Variants of a minibinder against a DUF2249 domain-containing protein

The target was a DUF2249 domain-containing protein from Gammaproteobacteria.

Target sequence: MELRLDVRELEPPVPLERILETLEELPSDDWLKVRHSREPYPLYSLLREMGFDWSTKWQNSECIILIWHAGSPPPGDSGRRL

Starting binder sequence: HLTALEEQIERVRNANLSEEVKELMIYLFRKMYNEMKEKYGLSDEEIREQFEEFGFFHPALIFAVKALARANQ

In silico complex, binder last:
Amino acid sequence: MELRLDVRELEPPVPLERILETLEELPSDDWLKVRHSREPYPLYSLLREMGFDWSTKWQNSECIILIWHAGSPPPGDSGRRL
Amino acid sequence: HLTALEEQIERVRNANLSEEVKELMIYLFRKMYNEMKEKYGLSDEEIREQFEEFGFFHPALIFAVKALARANQ
């Protein structure tokens, strides 16, 4: 299942706070989709240390980050194409 | 002239945190700095802005650091 989190209009440090709180409860078969107004480079080091993988893309001036448990299958974008 | 990393470490040293937590935060911020500089090619000024906007010493960051401390014991 995809969990969605939009932090584009939140002021620091709330975006990080919401992302970390959501990841704490993220099931191993789910992934988190984050919409951010800026690329949060420090988050990537945290994700690596916490055992998550991620994929970032920019779309329409929005930073889209998919986050999932390392070792689990990547988000079902390829599965949804079925 | 201090780098963004040296400034961040000073902030950690002055924070009201246990020494164990401070050591883990310094370790983490050093990794963040090196990755931003070497992997993503950010300048020292860009890294300083990232640290300032990241919201350091927030409860969520402290929680993550404490979780890492438990995993390393």

None of these binders was made or assayed, and all structures and binding effects are computed predictions.

The first candidate carried F54L in binder helix 3, and predicted binding was essentially unchanged. The phenylalanine had rested against target L16, P42 and L46, whereas the smaller leucine reached only P42. The wider reach of the ring appeared dispensable, and the starting design remained the current lead.

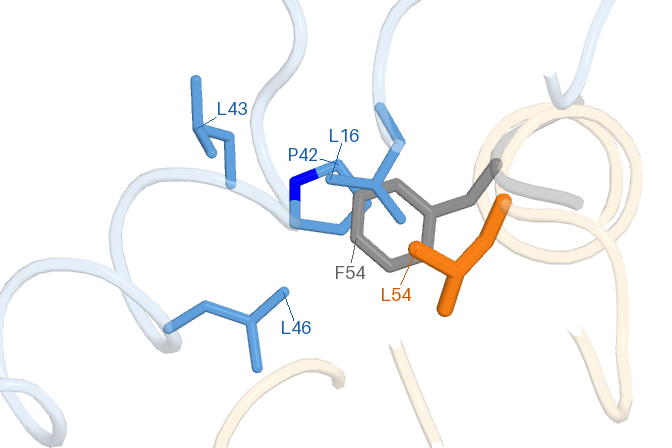
Binder edit F54L, with the old side chain in gray, the new one in orange and target L16, P42, L43 and L46 in blue. Each close-up shows one of several predicted models, with close polar atoms joined by dashes; the text follows the consensus of the predictions, so the two can differ.

Y40A, in binder helix 2, was predicted to be neutral. The tyrosine had lain against target Y41 and Y44, and alanine retained only the Y41 contact, suggesting that the ring contributed little.

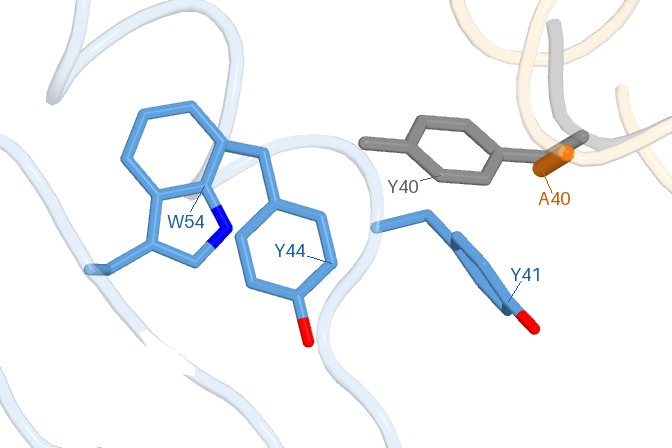
Binder edit Y40A with target Y41, Y44 and W54.

With Y27F in helix 2, predicted affinity stayed about level. The tyrosine had only grazed target E49, and without the hydroxyl the residue had no persistent target contact. There was probably little to lose.

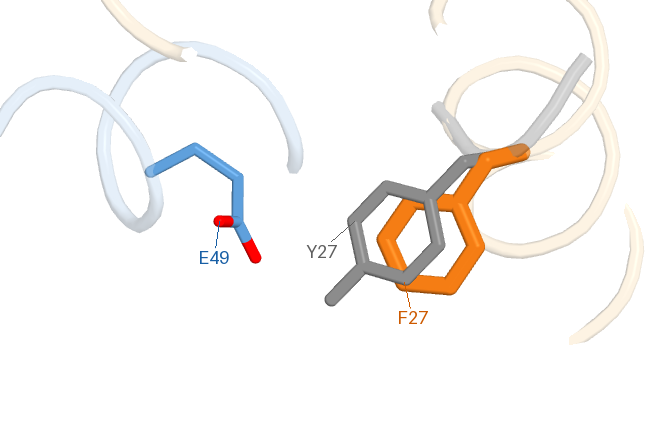
Binder edit Y27F with target E49.

The loop edit G55T left predicted binding unchanged. Glycine had brushed target P13, while threonine found no lasting partner, and binder K31 stopped resting against target E49. Neither loss carried an evident cost.

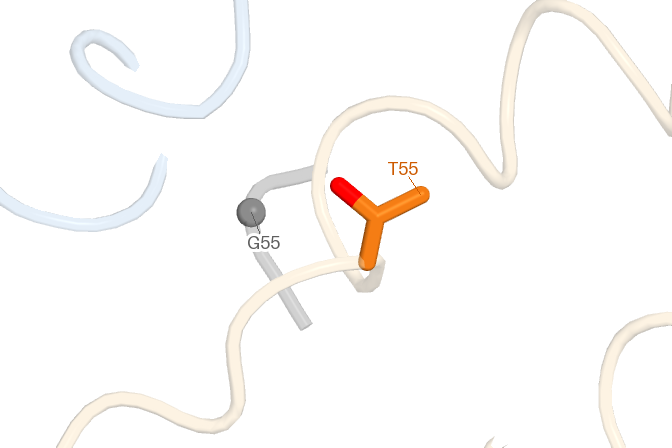
Binder edit G55T, with the old binder superimposed on the new pose and no target residue near enough to be drawn.

L28F, in helix 2, was predicted to be neutral. Phenylalanine preserved the leucine's contact with target L46 and extended to target E49. A nonpolar ring may gain little from lying beside a charged side chain.

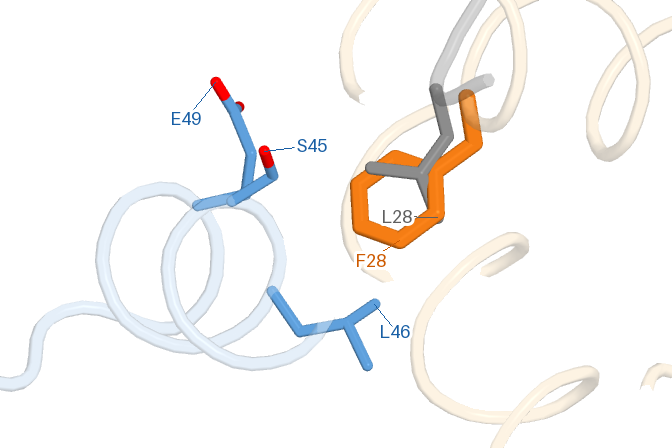
Binder edit L28F with target S45, L46 and E49.

Predicted affinity held steady with Y40D. Like alanine, aspartate kept the contact with target Y41 and gave up target Y44, while elsewhere binder L28 reached target E49. Position 40 thus tolerated even a short, charged residue. None of the edits up to this point was retained.

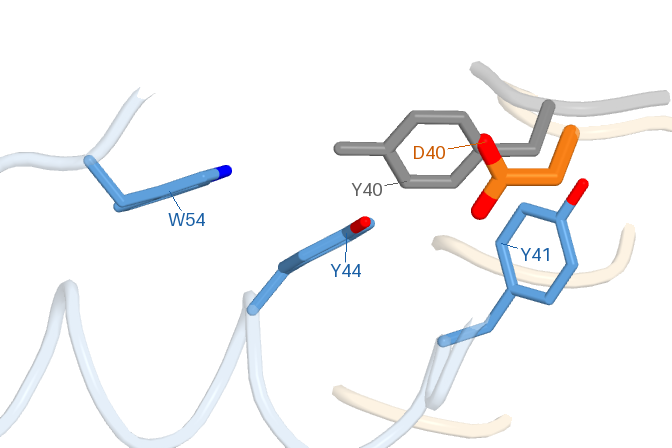
Binder edit Y40D with target Y41, Y44 and W54.

I62T, in helix 4, improved predicted binding. Neither isoleucine nor threonine touched the target consistently, and the contact gained lay elsewhere, between binder E35 and target S45. The contacts offered no direct explanation for the benefit. This candidate became the current lead.

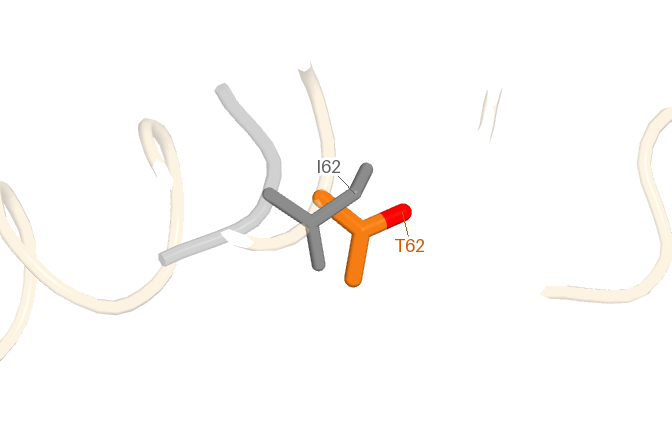
Binder edit I62T, with no target residue near enough to be drawn.

L42F, in the loop between helices 2 and 3, made no appreciable difference to predicted binding and was not kept. Both side chains leaned on target Y41, and binder F54 lost its contact with target L46. An aromatic partner seemed to suit the target tyrosine no better than an aliphatic one.

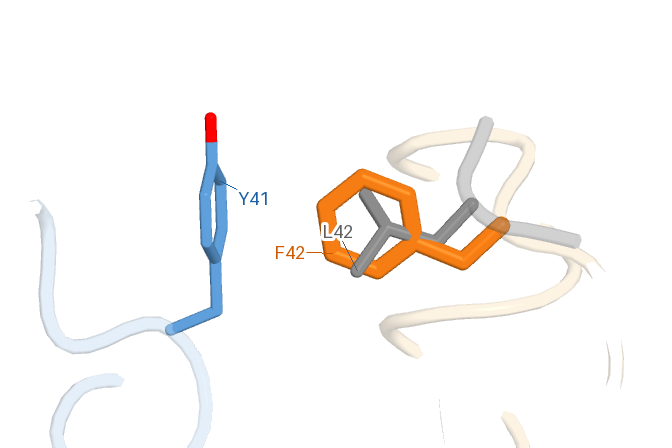
Binder edit L42F with target Y41.

Predicted affinity fell with F54R. In place of the phenylalanine's nonpolar contacts with target L16, P42 and L46, the arginine lay against target R38, and the binder shifted on the target. Repulsion between the positive charges and withdrawal from the hydrophobic patch were the likely causes, consistent with the earlier tolerance of leucine. The I62T design remained the current lead.

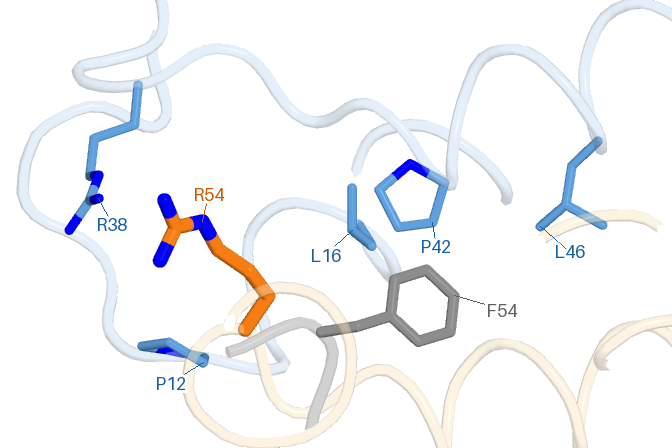
Binder edit F54R with target P12, L16, R38, P42 and L46.

Together, K31N and M32D in helix 2 were predicted to be strongly deleterious. Binder K31 had lain alongside target E49 and formed a salt bridge with it, while binder M32 had fitted against target P42, S45 and L46. The edited binder could not be placed reliably, so its contacts were unknown. Losing the ion pair or putting a carboxylate on a largely nonpolar surface could each have been responsible. Both edits were dropped.

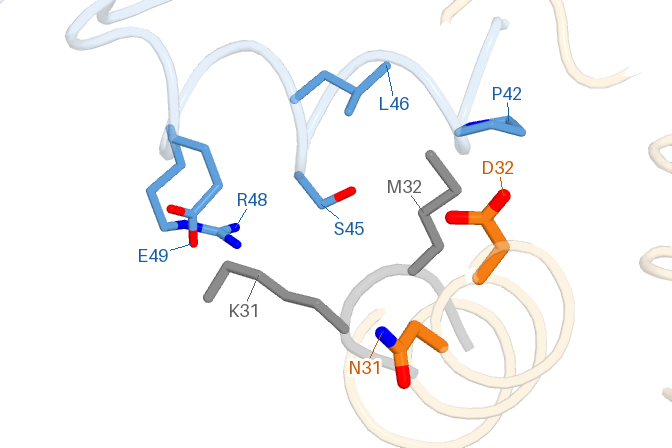
Binder edits K31N and M32D with target P42, S45, L46, R48 and E49.

When F54L was combined with P59V in helix 4, predicted affinity rose sharply. The binder settled into a shifted position, where its L54 kept the phenylalanine's contacts with target L16 and P42 and exchanged target L46 for R38 and P40. Binder V59 met target L16, whereas the proline had had no stable partner. Binder F51 also gained target P42, and binder F56 gained target L16 and P42, although binder E35 no longer nestled against target S45.

Proline lacks the backbone NH used in helical hydrogen bonds and restricts the chain, so its replacement may have let helix 4 fit the hydrophobic patch more closely. F54L alone had been neutral in the starting design, which pointed to P59V or to the combination, but P59V was never examined alone. The candidate, carrying F54L, P59V and I62T, became the current lead.

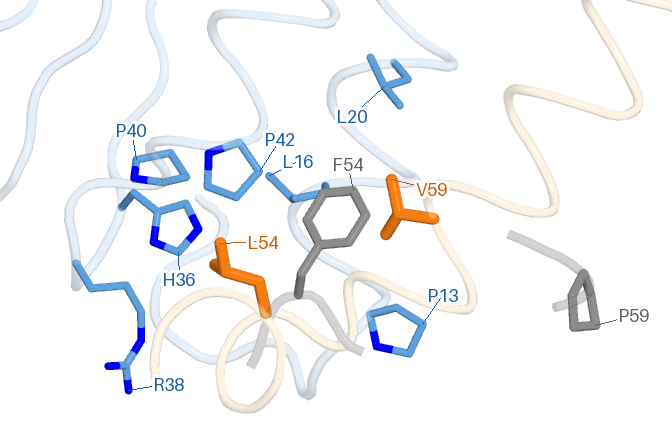
Binder edits F54L and P59V with target P13, L16, L20, H36, R38, P40 and P42.

Pairing E35S in helix 2 with K66Y in helix 4 greatly reduced predicted binding. Binder E35 had made a hydrogen bond to target S45 and a salt bridge with target R48, and binder K66 had made a salt bridge with target E24. Serine was left in marginal contact with target S45, and tyrosine with target E24. The loss of complementary charges probably explained the decline, though the share due to each edit was unresolved. Neither was kept.

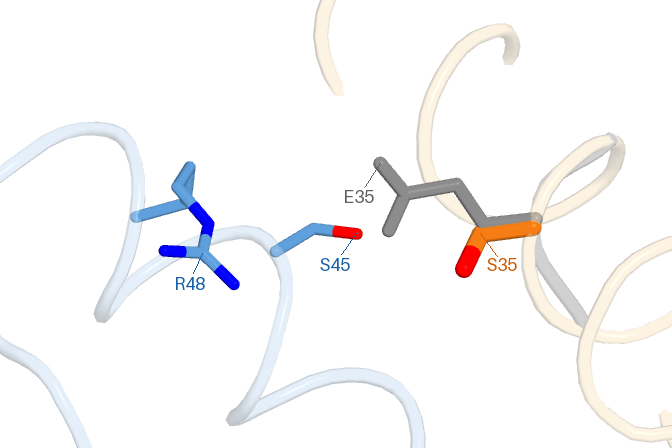
Binder edit E35S with target S45 and R48.

Y40F was predicted to be neutral, and the current lead stood. Phenylalanine met target Y41 and Y44 just as tyrosine had. Taken with the alanine and aspartate candidates, this suggested that position 40 was permissive despite its place in the interface.

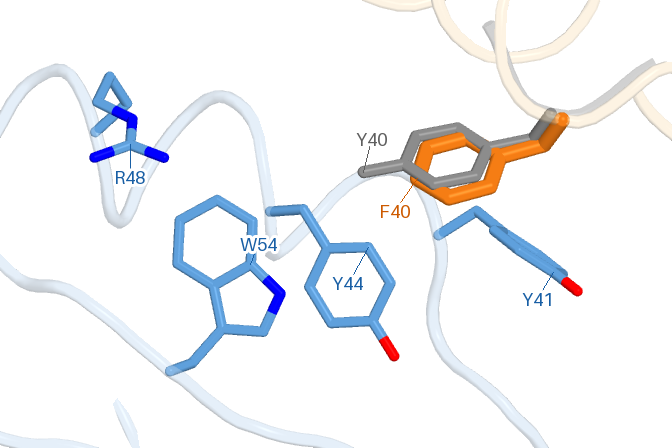
Binder edit Y40F with target Y41, Y44, R48 and W54.

After H58I in helix 4, predicted binding was about the same. Isoleucine maintained the histidine's contact with target P13 but could not reproduce its hydrogen bond to target E17. That bond may have added little, as is common where water competes for polar groups. Histidine was retained.

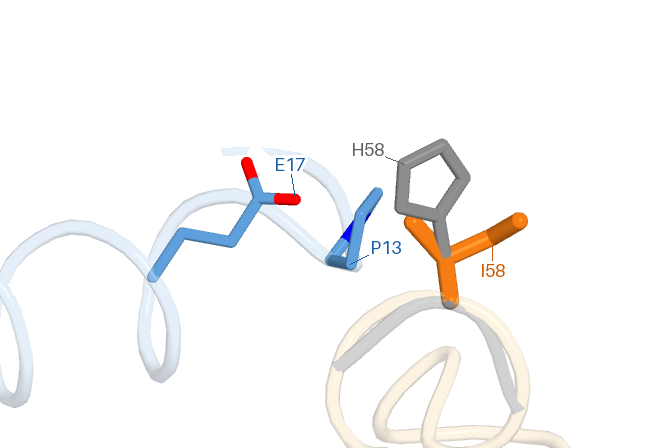
Binder edit H58I with target P13 and E17.

Q50I, in helix 3, reduced predicted binding. Glutamine had formed hydrogen bonds to the backbone of target E39 and Y41 while lying against target Y41 and P42. Isoleucine preserved the packing but had no polar group to offer the backbone, which probably accounted for the loss. A new contact between binder V59 and target P13 did not compensate, and the edit was set aside.

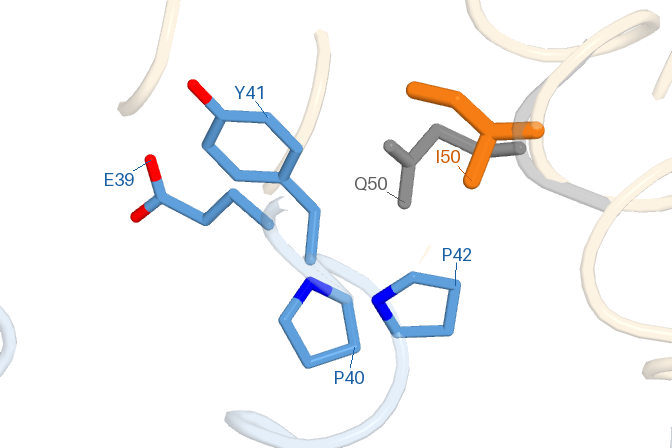
Binder edit Q50I with target E39, P40, Y41 and P42.

F56M, in helix 4, was predicted to be beneficial. Phenylalanine had contacted target L16, P42 and L46, and methionine kept L16 and P42. Binder M32 also lost target L46, but new packing appeared between binder Y27 and target E49, binder K31 and target S45, and binder V59 and target P13. The flexible methionine may have allowed the surrounding surface to settle more closely than the rigid ring had. This candidate became the current lead.

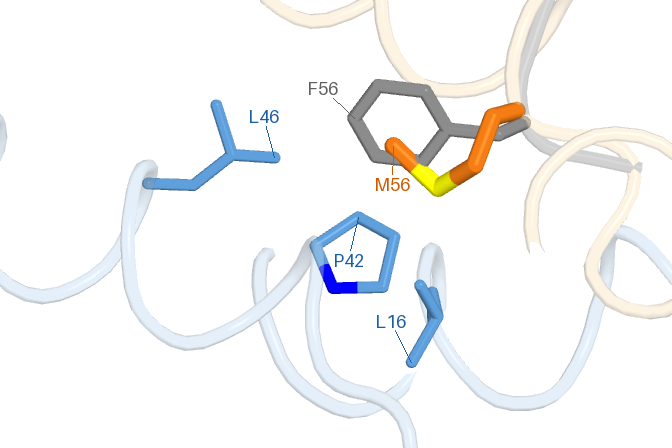
Binder edit F56M with target L16, P42 and L46.

With the loop edit L42Y and the helix 4 edit F63V together, predicted affinity fell steeply. Tyrosine kept the leucine's contact with target Y41 and added a hydrogen bond to it. Binder F63, which had begun the series against target E24, by now rested on target L46 and M50, whereas valine only skimmed target L20 and L46. Elsewhere, binder Y40, Q50 and L54 lost their packing with target Y44, Y41 and R38, respectively, while binder L28 and M32 gained target L46 and binder K66 drew against target E24. Valine was plausibly too short to cover the hydrophobic surface. L42F had been neutral in an earlier background, but a disruptive effect of the tyrosine could not be excluded. Neither edit was carried forward.

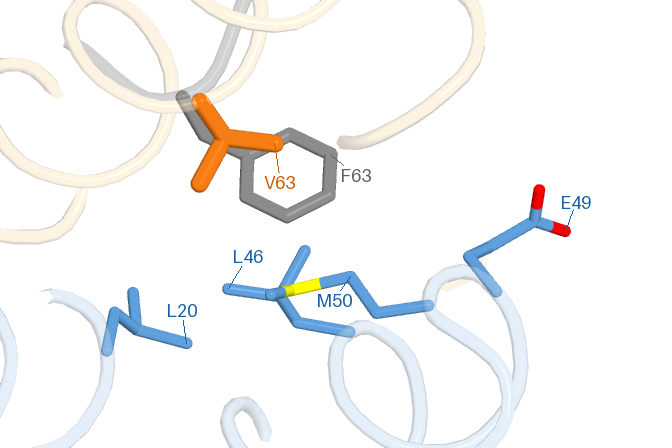
Binder edit F63V with target L20, L46, E49 and M50.

M32T was predicted to be deleterious and was not adopted. Methionine had lain across target P42 and S45, and threonine replaced this packing with a hydrogen bond to S45. Binder M56 also lost target L16, while binder K66 gained packing with target E24. The new bond apparently could not substitute for a long nonpolar side chain, in keeping with the candidate that contained M32D.

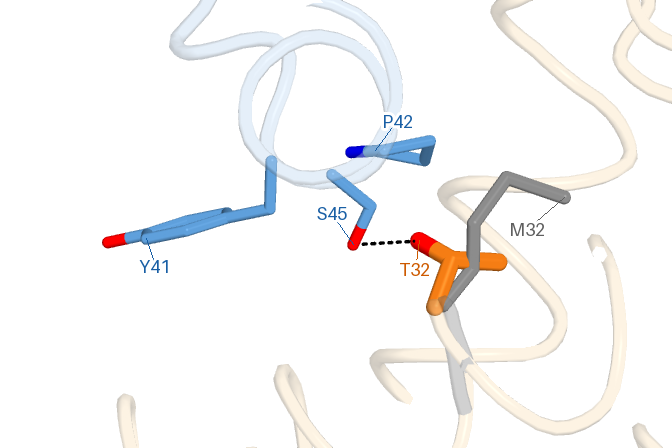
Binder edit M32T with target Y41, P42 and S45.

Combining M32E and M36W in helix 2 severely reduced predicted binding. Binder M32 had covered target P42 and S45, and binder M36 had covered target Y41 and P42. After the edits, no dependable arrangement of the complex emerged. A buried charge at position 32, crowding by tryptophan at position 36, or both may have disrupted the fit around target P42. The current lead was kept.

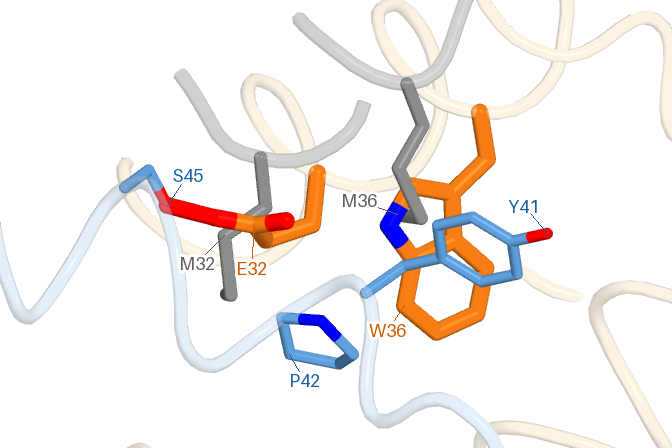
Binder edits M32E and M36W with target Y41, P42 and S45.

The best design overall carried F54L, F56M, P59V and I62T. Its predicted binding was greatly improved over that of the starting design, and its interface was modelled with confidence.

Final binder sequence: HLTALEEQIERVRNANLSEEVKELMIYLFRKMYNEMKEKYGLSDEEIREQFEELGMFHVALTFAVKALARANQ

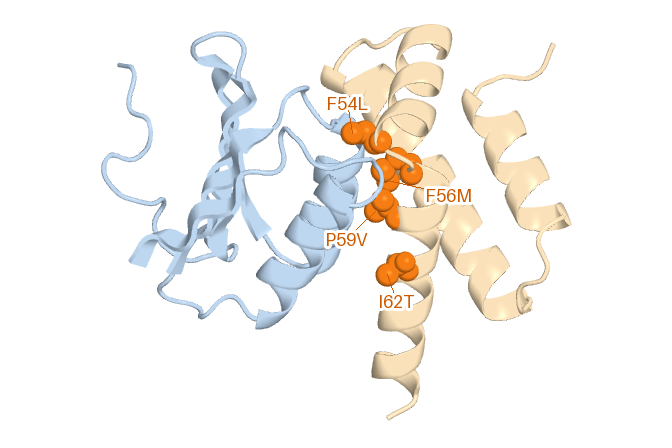
The whole final complex, with the target in pale blue, the binder in pale orange and the side chains that differ from the start as orange spheres.

Overall, the predictions favored nonpolar coverage of the target surface formed by P13, L16, Y41, P42, L46 and M50. On the binder, this meant methionine at 32, leucine or phenylalanine at 54, and methionine in preference to phenylalanine at 56. Methionine at 36, valine at 59 and a large hydrophobic ring at 63 were also favored, although only paired edits supported them. Among polar residues, the predictions favored binder Q50 for its bonds to the target backbone and, judged jointly, binder E35 and K66 opposite target R48 and E24. Threonine was preferred to isoleucine at binder position 62, and in the final model it formed a hydrogen bond to target E17.

Binder positions 27, 28, 40, 42, 55 and 58 tolerated the single edits examined, without gain. The predictions disfavored a positive charge at binder position 54 beside target R38, a short polar residue at 32, and a side chain unable to form hydrogen bonds at 50. They also weighed heavily against the combinations that put an acid at binder position 32, removed the salt bridges at 35 and 66, or shortened the side chain at 63.